# Shaping a nanobody against a Nocardiopsis DUF6578 protein

How can one binding surface suit a bulky tryptophan, an acidic side chain and a stretch of polar backbone? The first offers a broad ring to cover, while the others need hydrogen-bond partners if they are to give up water. All lie close together in a site made of helix and loops on our target, a DUF6578 domain-containing protein from Nocardiopsis.

Target sequence: MRTGTAKGTAVVWVESLRLQCCGDPFSVGAQVEWYLLPAEPGDRAWLGEILDRRTLAGITHRQEHHAGSQEPEAVAGTVRRIRVVRCRYAEVRGSAQRALRPVPESTELAEASHVHGWESSAEGAQVVGYLVDLETAD

Starting nanobody: QLQLVESGGGLVQAGGSLRLSCTASGSYNKAGWFRQGPGKEREFVAVITWSGSSTYYVDSVKGRFTISRDNAKNTLYLQMNSLKSEDTAVYYCAAKEFVDGQIGDYWGKGTRVTVSS

Predicted complex (target, then binder):
Amino acid sequence: MRTGTAKGTAVVWVESLRLQCCGDPFSVGAQVEWYLLPAEPGDRAWLGEILDRRTLAGITHRQEHHAGSQEPEAVAGTVRRIRVVRCRYAEVRGSAQRALRPVPESTELAEASHVHGWESSAEGAQVVGYLVDLETAD
Amino acid sequence: QLQLVESGGGLVQAGGSLRLSCTASGSYNKAGWFRQGPGKEREFVAVITWSGSSTYYVDSVKGRFTISRDNAKNTLYLQMNSLKSEDTAVYYCAAKEFVDGQIGDYWGKGTRVTVSS
Repeated sequence: MRTGTAKGTAVVWVESLRLQCCGDPFSVGAQVEWYLLPAEPGDRAWLGEILDRRTLAGITHRQEHHAGSQEPEAVAGTVRRIRVVRCRYAEVRGSAQRALRPVPESTELAEASHVHGWESSAEGAQVVGYLVDLETAD
Repeated sequence: QLQLVESGGGLVQAGGSLRLSCTASGSYNKAGWFRQGPGKEREFVAVITWSGSSTYYVDSVKGRFTISRDNAKNTLYLQMNSLKSEDTAVYYCAAKEFVDGQIGDYWGKGTRVTVSS
């Protein structure tokens, strides 16, 4: 009779700056060990400026790099899908700080088999992050 | 301004070996090798972090290529063994530098590797 642990899935937001700076490359099919935090309302509010409602609703976690010595153990998983998220930004007109905001409807999601942090811009759209489908197992 | 200079490319027979070098003018957070074959887009080959604790390779080169670095010489290496004709490409060194909250993205000019049968 079944007494084992449950497998799970996660759709993980990975910020481009983290991968560019310091993150290890990864590929579809690879095993990873990541610190995952549940996506919080603040994360969803920000991501809602970039992603459509259906895509946003599917996000379960974000990758975290600030784990301390008492943080939860890393979650082991297999990468099943990678989508590179690109978005254009433009200056907010009339802003005293020349703030940049996402251009609505400019967001593109592209499937990738691997990512390394050197993914190029396309026609002014910059990589802002990655959506990673992660299959977790005990 | 980080500058990267590759060397070590050349003509080699299939099954042979070459070692590529990339000398950097300063430090970086991670660095890697890319290549561009005839008529193809540039592709990822290997990466190493500054600590040297993490390396990653594209599947087609695993077990044959080794990325390493010598911090004293500020030099990145790619040891390429068991070379195949499909490894023919211009090889580029790339590095990421993180300073004051900003990412610098730097590339060398490349070194050509030709693998003959």

The structures and binding changes described here are a computational model's predictions, not observations. Each step makes substitutions in the binder and is compared with the running best, at first the starting nanobody.

1. What do A31S and F98L do together? They are predicted to improve binding, and both enter the running best. Leucine lies against target L17 and C21 as phenylalanine did, and serine, like alanine, only grazes target W118. Elsewhere, binder K30 gains a backbone-to-backbone hydrogen bond with target C21, binder Y56 meets target H114, and binder F34 leaves target H116. The gain may reflect this resettling, but neither substitution can be credited alone.

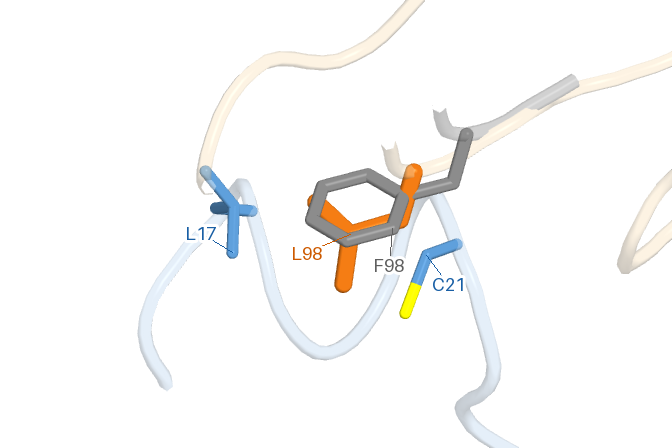
F98L beside target L17 and C21, with the old side chain gray, the new one orange and target residues blue. Dashes in these pictures mark polar contacts in a single prediction; the text goes by what most predictions agree on, which may be fewer bonds.

2. How does the binder respond to N29D with K30R? It is expected to be a much weaker binder, so the pair is dropped. Beforehand, binder N29 skims target C21 and C22, while K30 rests on target W118 and hydrogen-bonds to the backbone of target L19, C21, G23 and H116. That network may be disturbed, but the variant cannot be placed reliably enough to tell.

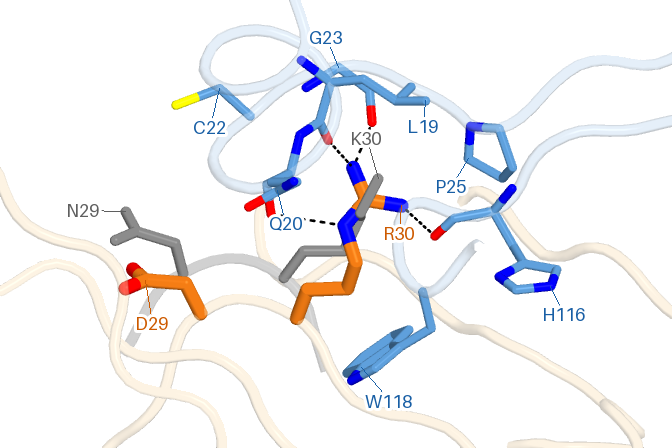
K30R and N29D with target L19, Q20, C22, G23, P25, H116 and W118.

3. What follows from S54Y, Y56Q and K96M? They are predicted to impair binding severely and are not kept. In the running best, S54 touches target D24, Y56 covers target P25 and H114, and K96 hydrogen-bonds to target Q20 and the G117 backbone. Methionine cannot donate those bonds, a plausible cost, though with three changes and no dependable pose the cause stays open.

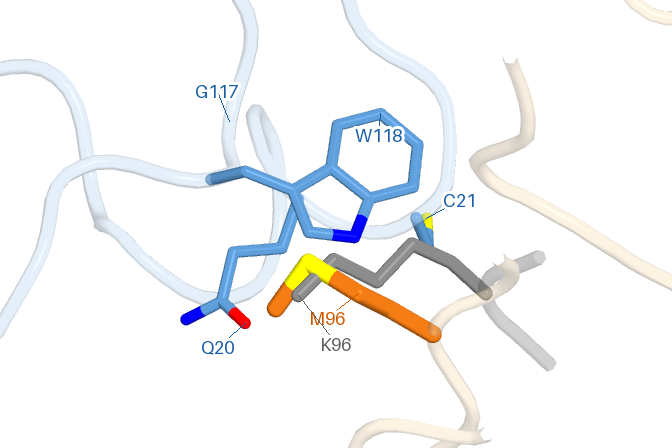
K96M, overlaid on the earlier design's pose, with target Q20, C21, G117 and W118.

4. What if K30R comes with S51G? The variant is far inferior by the score, and the running best stands. Arginine retains the bonds to the backbone of target L19, G23 and H116 and adds one to Q20, although the bond to target C21 goes. Binder position 51 has no lasting contact either way. These contacts do not explain so large a drop.

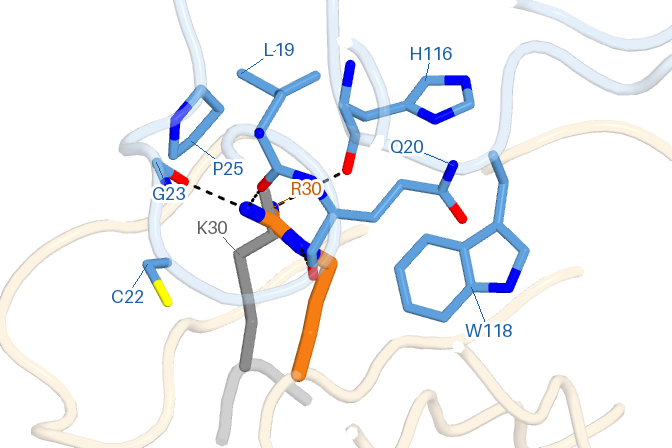
K30R among target L19, Q20, C22, G23, P25, H116 and W118.

5. And if K30R comes with G52S? This pair is predicted to be neutral and is not adopted. Arginine bonds as in step 4, and the new serine gives target D24 a hydrogen bond that glycine did not. Binder N29 settles against target C21 while binder L98 loses target L17, so gains and losses may cancel.

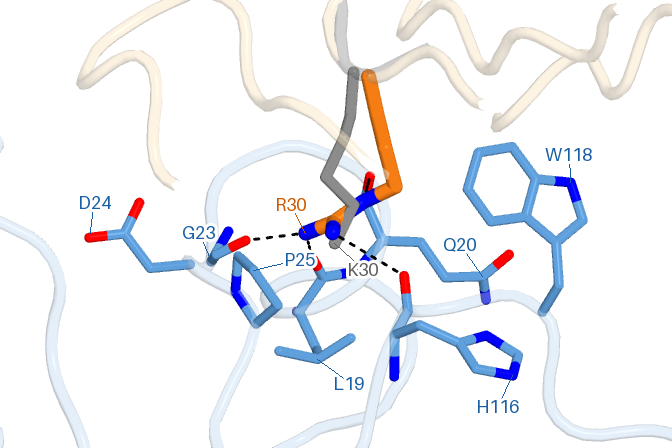
K30R among target L19, Q20, G23, D24, P25, H116 and W118.

6. Where do S31M and S54D lead? They are predicted to diminish binding sharply and are discarded. Methionine, like serine, hardly reaches target W118, and binder K30 loses its backbone bond to target C21. Aspartate at binder position 54 puts a negative charge beside target D24, where a neutral serine sat, making repulsion a likely contributor.

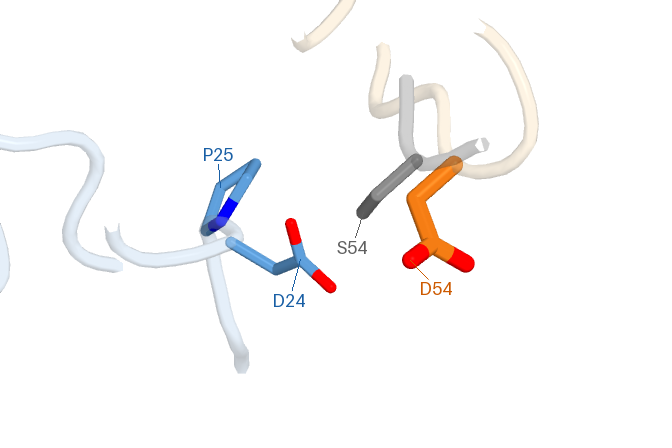
S54D beside target D24 and P25.

7. How does S54D fare alongside D105S? The combination is predicted to be strongly deleterious and is set aside. Binder D54 again faces the like charge of target D24, and serine at 105 gives up aspartate's hydrogen bond to target W118. The repeated result strengthens the case for repulsion, though the lost bond could matter too.

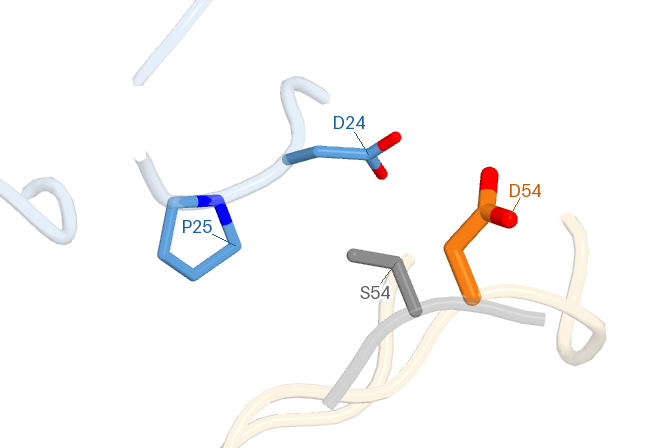
S54D with target D24 and P25.

8. What comes of combining K30R, T49V and G52S? They are predicted to boost binding, and all three join the running best. Binder R30 bonds to the backbone of target L19, G23 and H116, and binder S52 bonds to target D24. Binder N29 and Y56 gain contacts with target C21 and S27, respectively. Only T49V separates this variant from step 5, so valine makes the difference in this setting. Like threonine, it merely brushes target C22 through P25; perhaps replacing a hydroxyl with a methyl helps seat the binder's loop.

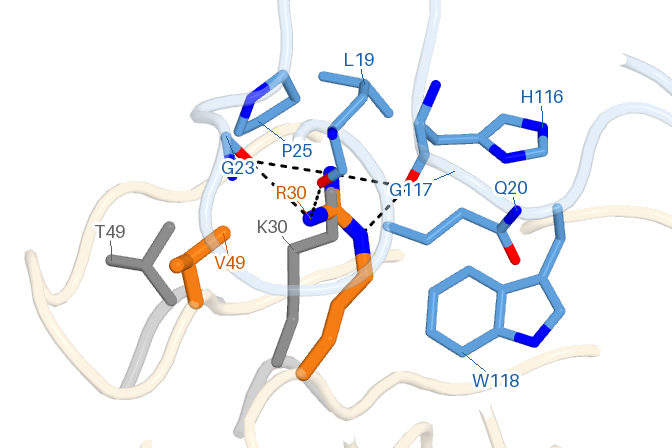
K30R and T49V with target L19, Q20, G23, P25, H116, G117 and W118.

9. What is the effect of S31T with V49A? The result is expected to be a far weaker binder, so S31 and V49 stay. Both sit at the fringe of contact, S31 near target W118 and V49 near target C22 through P25. The variant has no trustworthy pose, and those faint contacts leave the loss unexplained.

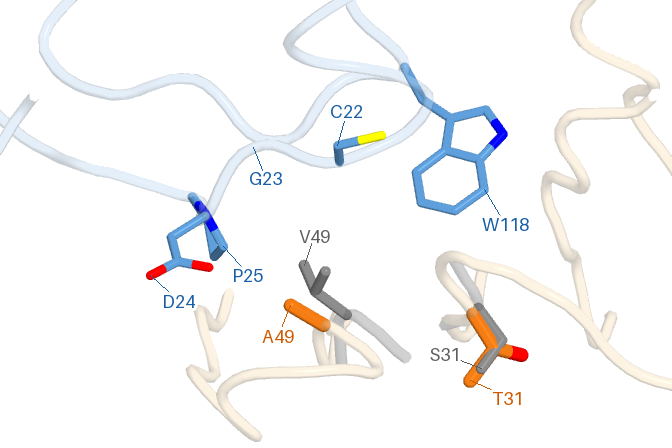
V49A and S31T with target C22, G23, D24, P25 and W118.

10. What about N29D and W50T? They are predicted to be neutral, leaving the running best in place. Aspartate lies against target C21 as asparagine did, and neither residue at binder position 50 holds a contact. Since D29 and R30 coexist here, their poor showing in step 2 seems to depend on the surrounding sequence.

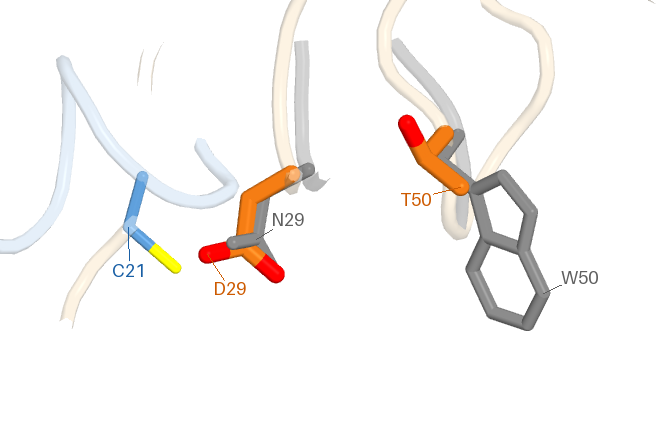
N29D and W50T with target C21.

11. How do V49Y, S52K and I103L play out? They are predicted to impair binding greatly, and none is retained. The changes remove the serine that bonds to target D24, alter the side chain lying on target L17, Q20 and C21, and put a large ring at binder position 49. Lysine might seem a natural partner for target D24, but it and tyrosine may crowd that loop. Without a reliable pose, this is conjecture.

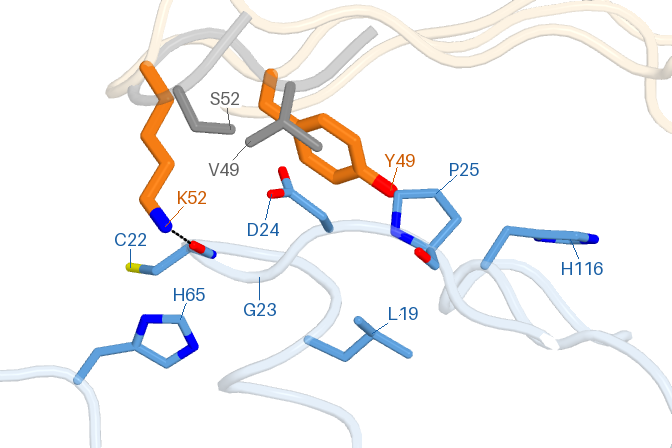
V49Y and S52K with target L19, C22, G23, D24, P25, H65 and H116.

12. What happens when I103L is paired with S54A? Predicted binding is about unchanged, and the running best remains. Leucine covers target L17, Q20 and C21 as isoleucine did, and alanine still touches target D24, although binder K96 loses its hydrogen bond to target Q20. This tolerance of leucine suggests that the trouble in step 11 lies with the other substitutions.

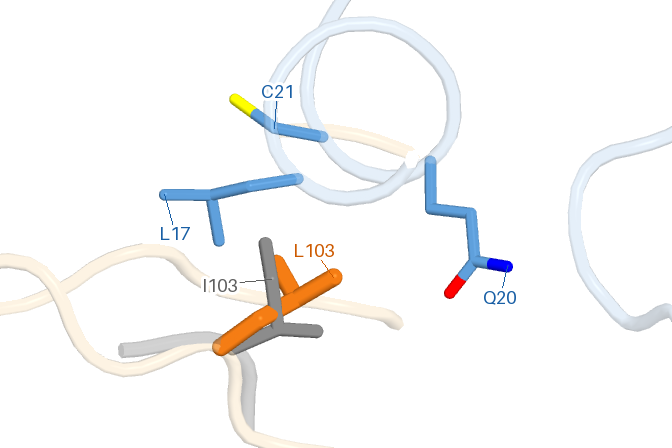
I103L beside target L17, Q20 and C21.

13. What do G101D, I103L and D105E bring? The variant is level by the score and is not carried forward. Binder D101 only skirts target L17 and R18, and leucine preserves the contacts with the target helix. Glutamate at 105 leans on target W118 instead of hydrogen-bonding to it. New contacts from binder N29 to target C22, and from binder R30 to target Q20 and G117, may compensate.

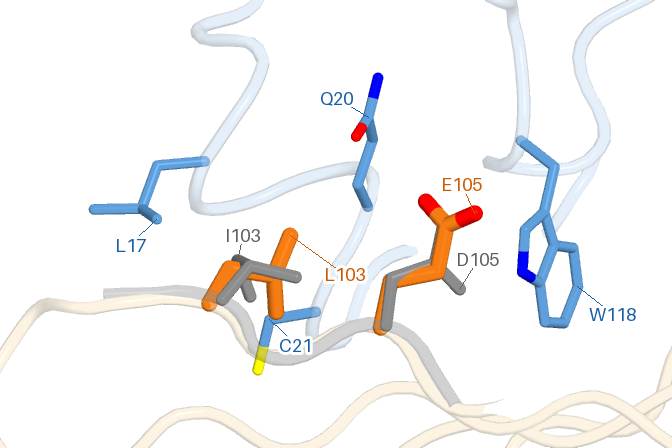
I103L and D105E with target L17, Q20, C21 and W118.

14. How does the design take S31V, V47H and D105L? The set is predicted to be highly deleterious and is dropped. In the running best, S31 grazes target W118, V47 fits against target P25 and W118, and D105 hydrogen-bonds to that tryptophan. Histidine is larger and more polar than valine, and leucine's side chain cannot accept a hydrogen bond. The tryptophan's surroundings may suffer, but no reliable pose confirms this.

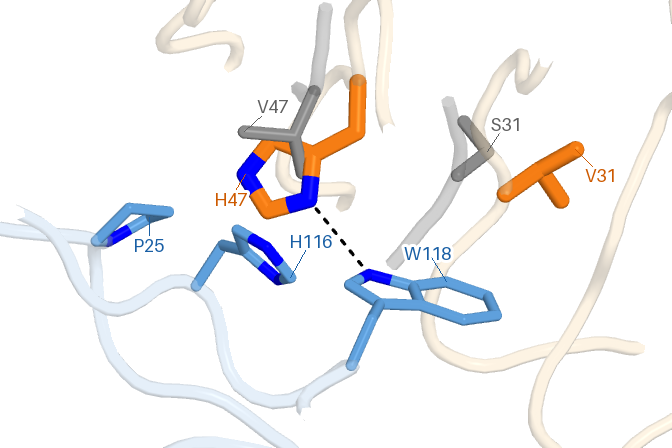
V47H and S31V with target P25, H116 and W118.

15. What results from G101D and G104H? They are predicted to be neutral and are not taken up. Binder position 101 stays at the edge of target L17, position 104 makes no persistent contact, and binder Y56 slips off target S27. The added side chains probably have little to engage.

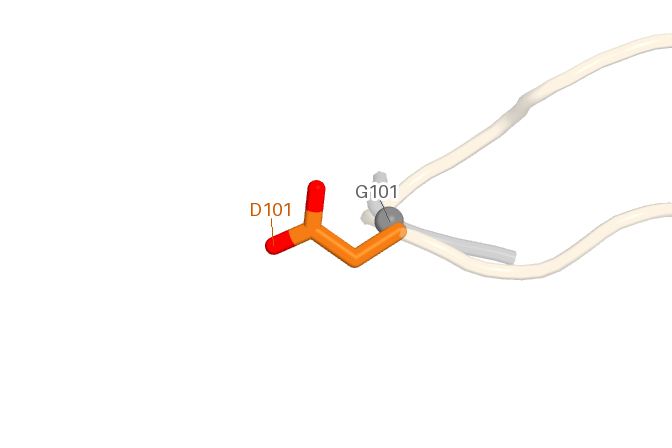
G101D, with no target residue near enough to draw.

16. What do S54G and D105N do to binding? They are predicted to diminish it, so neither is kept. Glycine only brushes target D24 and P25, and asparagine loses aspartate's hydrogen bond to target W118. Binder W107 also leaves that tryptophan, and binder Y56 leaves target S27. Thinner contact in either region could account for the decline.

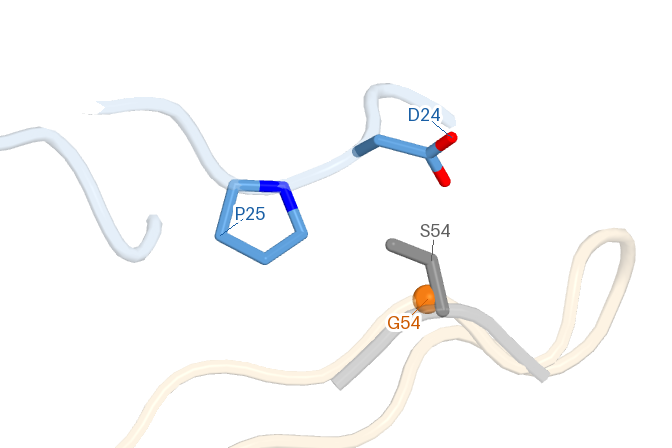
S54G beside target D24 and P25.

The best design overall comes from step 8 and carries K30R, A31S, T49V, G52S and F98L. It is expected to be a much stronger binder than the starting nanobody, with moderate confidence in its modelled interface.

Final sequence: QLQLVESGGGLVQAGGSLRLSCTASGSYNRSGWFRQGPGKEREFVAVIVWSSSSTYYVDSVKGRFTISRDNAKNTLYLQMNSLKSEDTAVYYCAAKELVDGQIGDYWGKGTRVTVSS

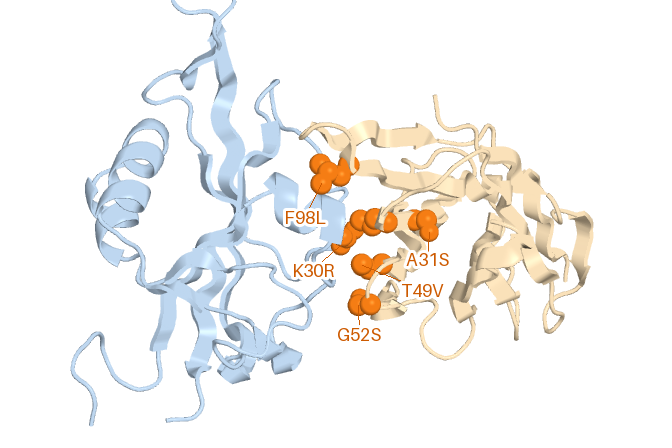
The whole final complex, with the target pale blue, the binder pale orange and side chains that differ from the start as orange spheres.

The predictions favor a binder that surrounds target W118, using the nonpolar side chains of F34, V47, A94 and W107 and the long arms of R30 and K96. Those two basic residues also donate hydrogen bonds, R30 to the target backbone and K96 to target Q20. An acid at binder position 105 appears to suit the tryptophan: every variant lacking one fares worse, though each has other changes. Against the target helix, aliphatic residues serve, with leucine at binder position 98 and isoleucine or leucine at 103.

Near target D24 and P25, the favored binder has valine at 49, a hydrogen-bonding serine at 52, serine or alanine at 54, and tyrosine at 56. R30 is part of a predicted gain only alongside V49 and S52, so these are best kept together. The predictions argue against a negative charge at binder position 54 and, more tentatively, against resizing V49, crowding the target's D24 loop or stripping contacts from target W118.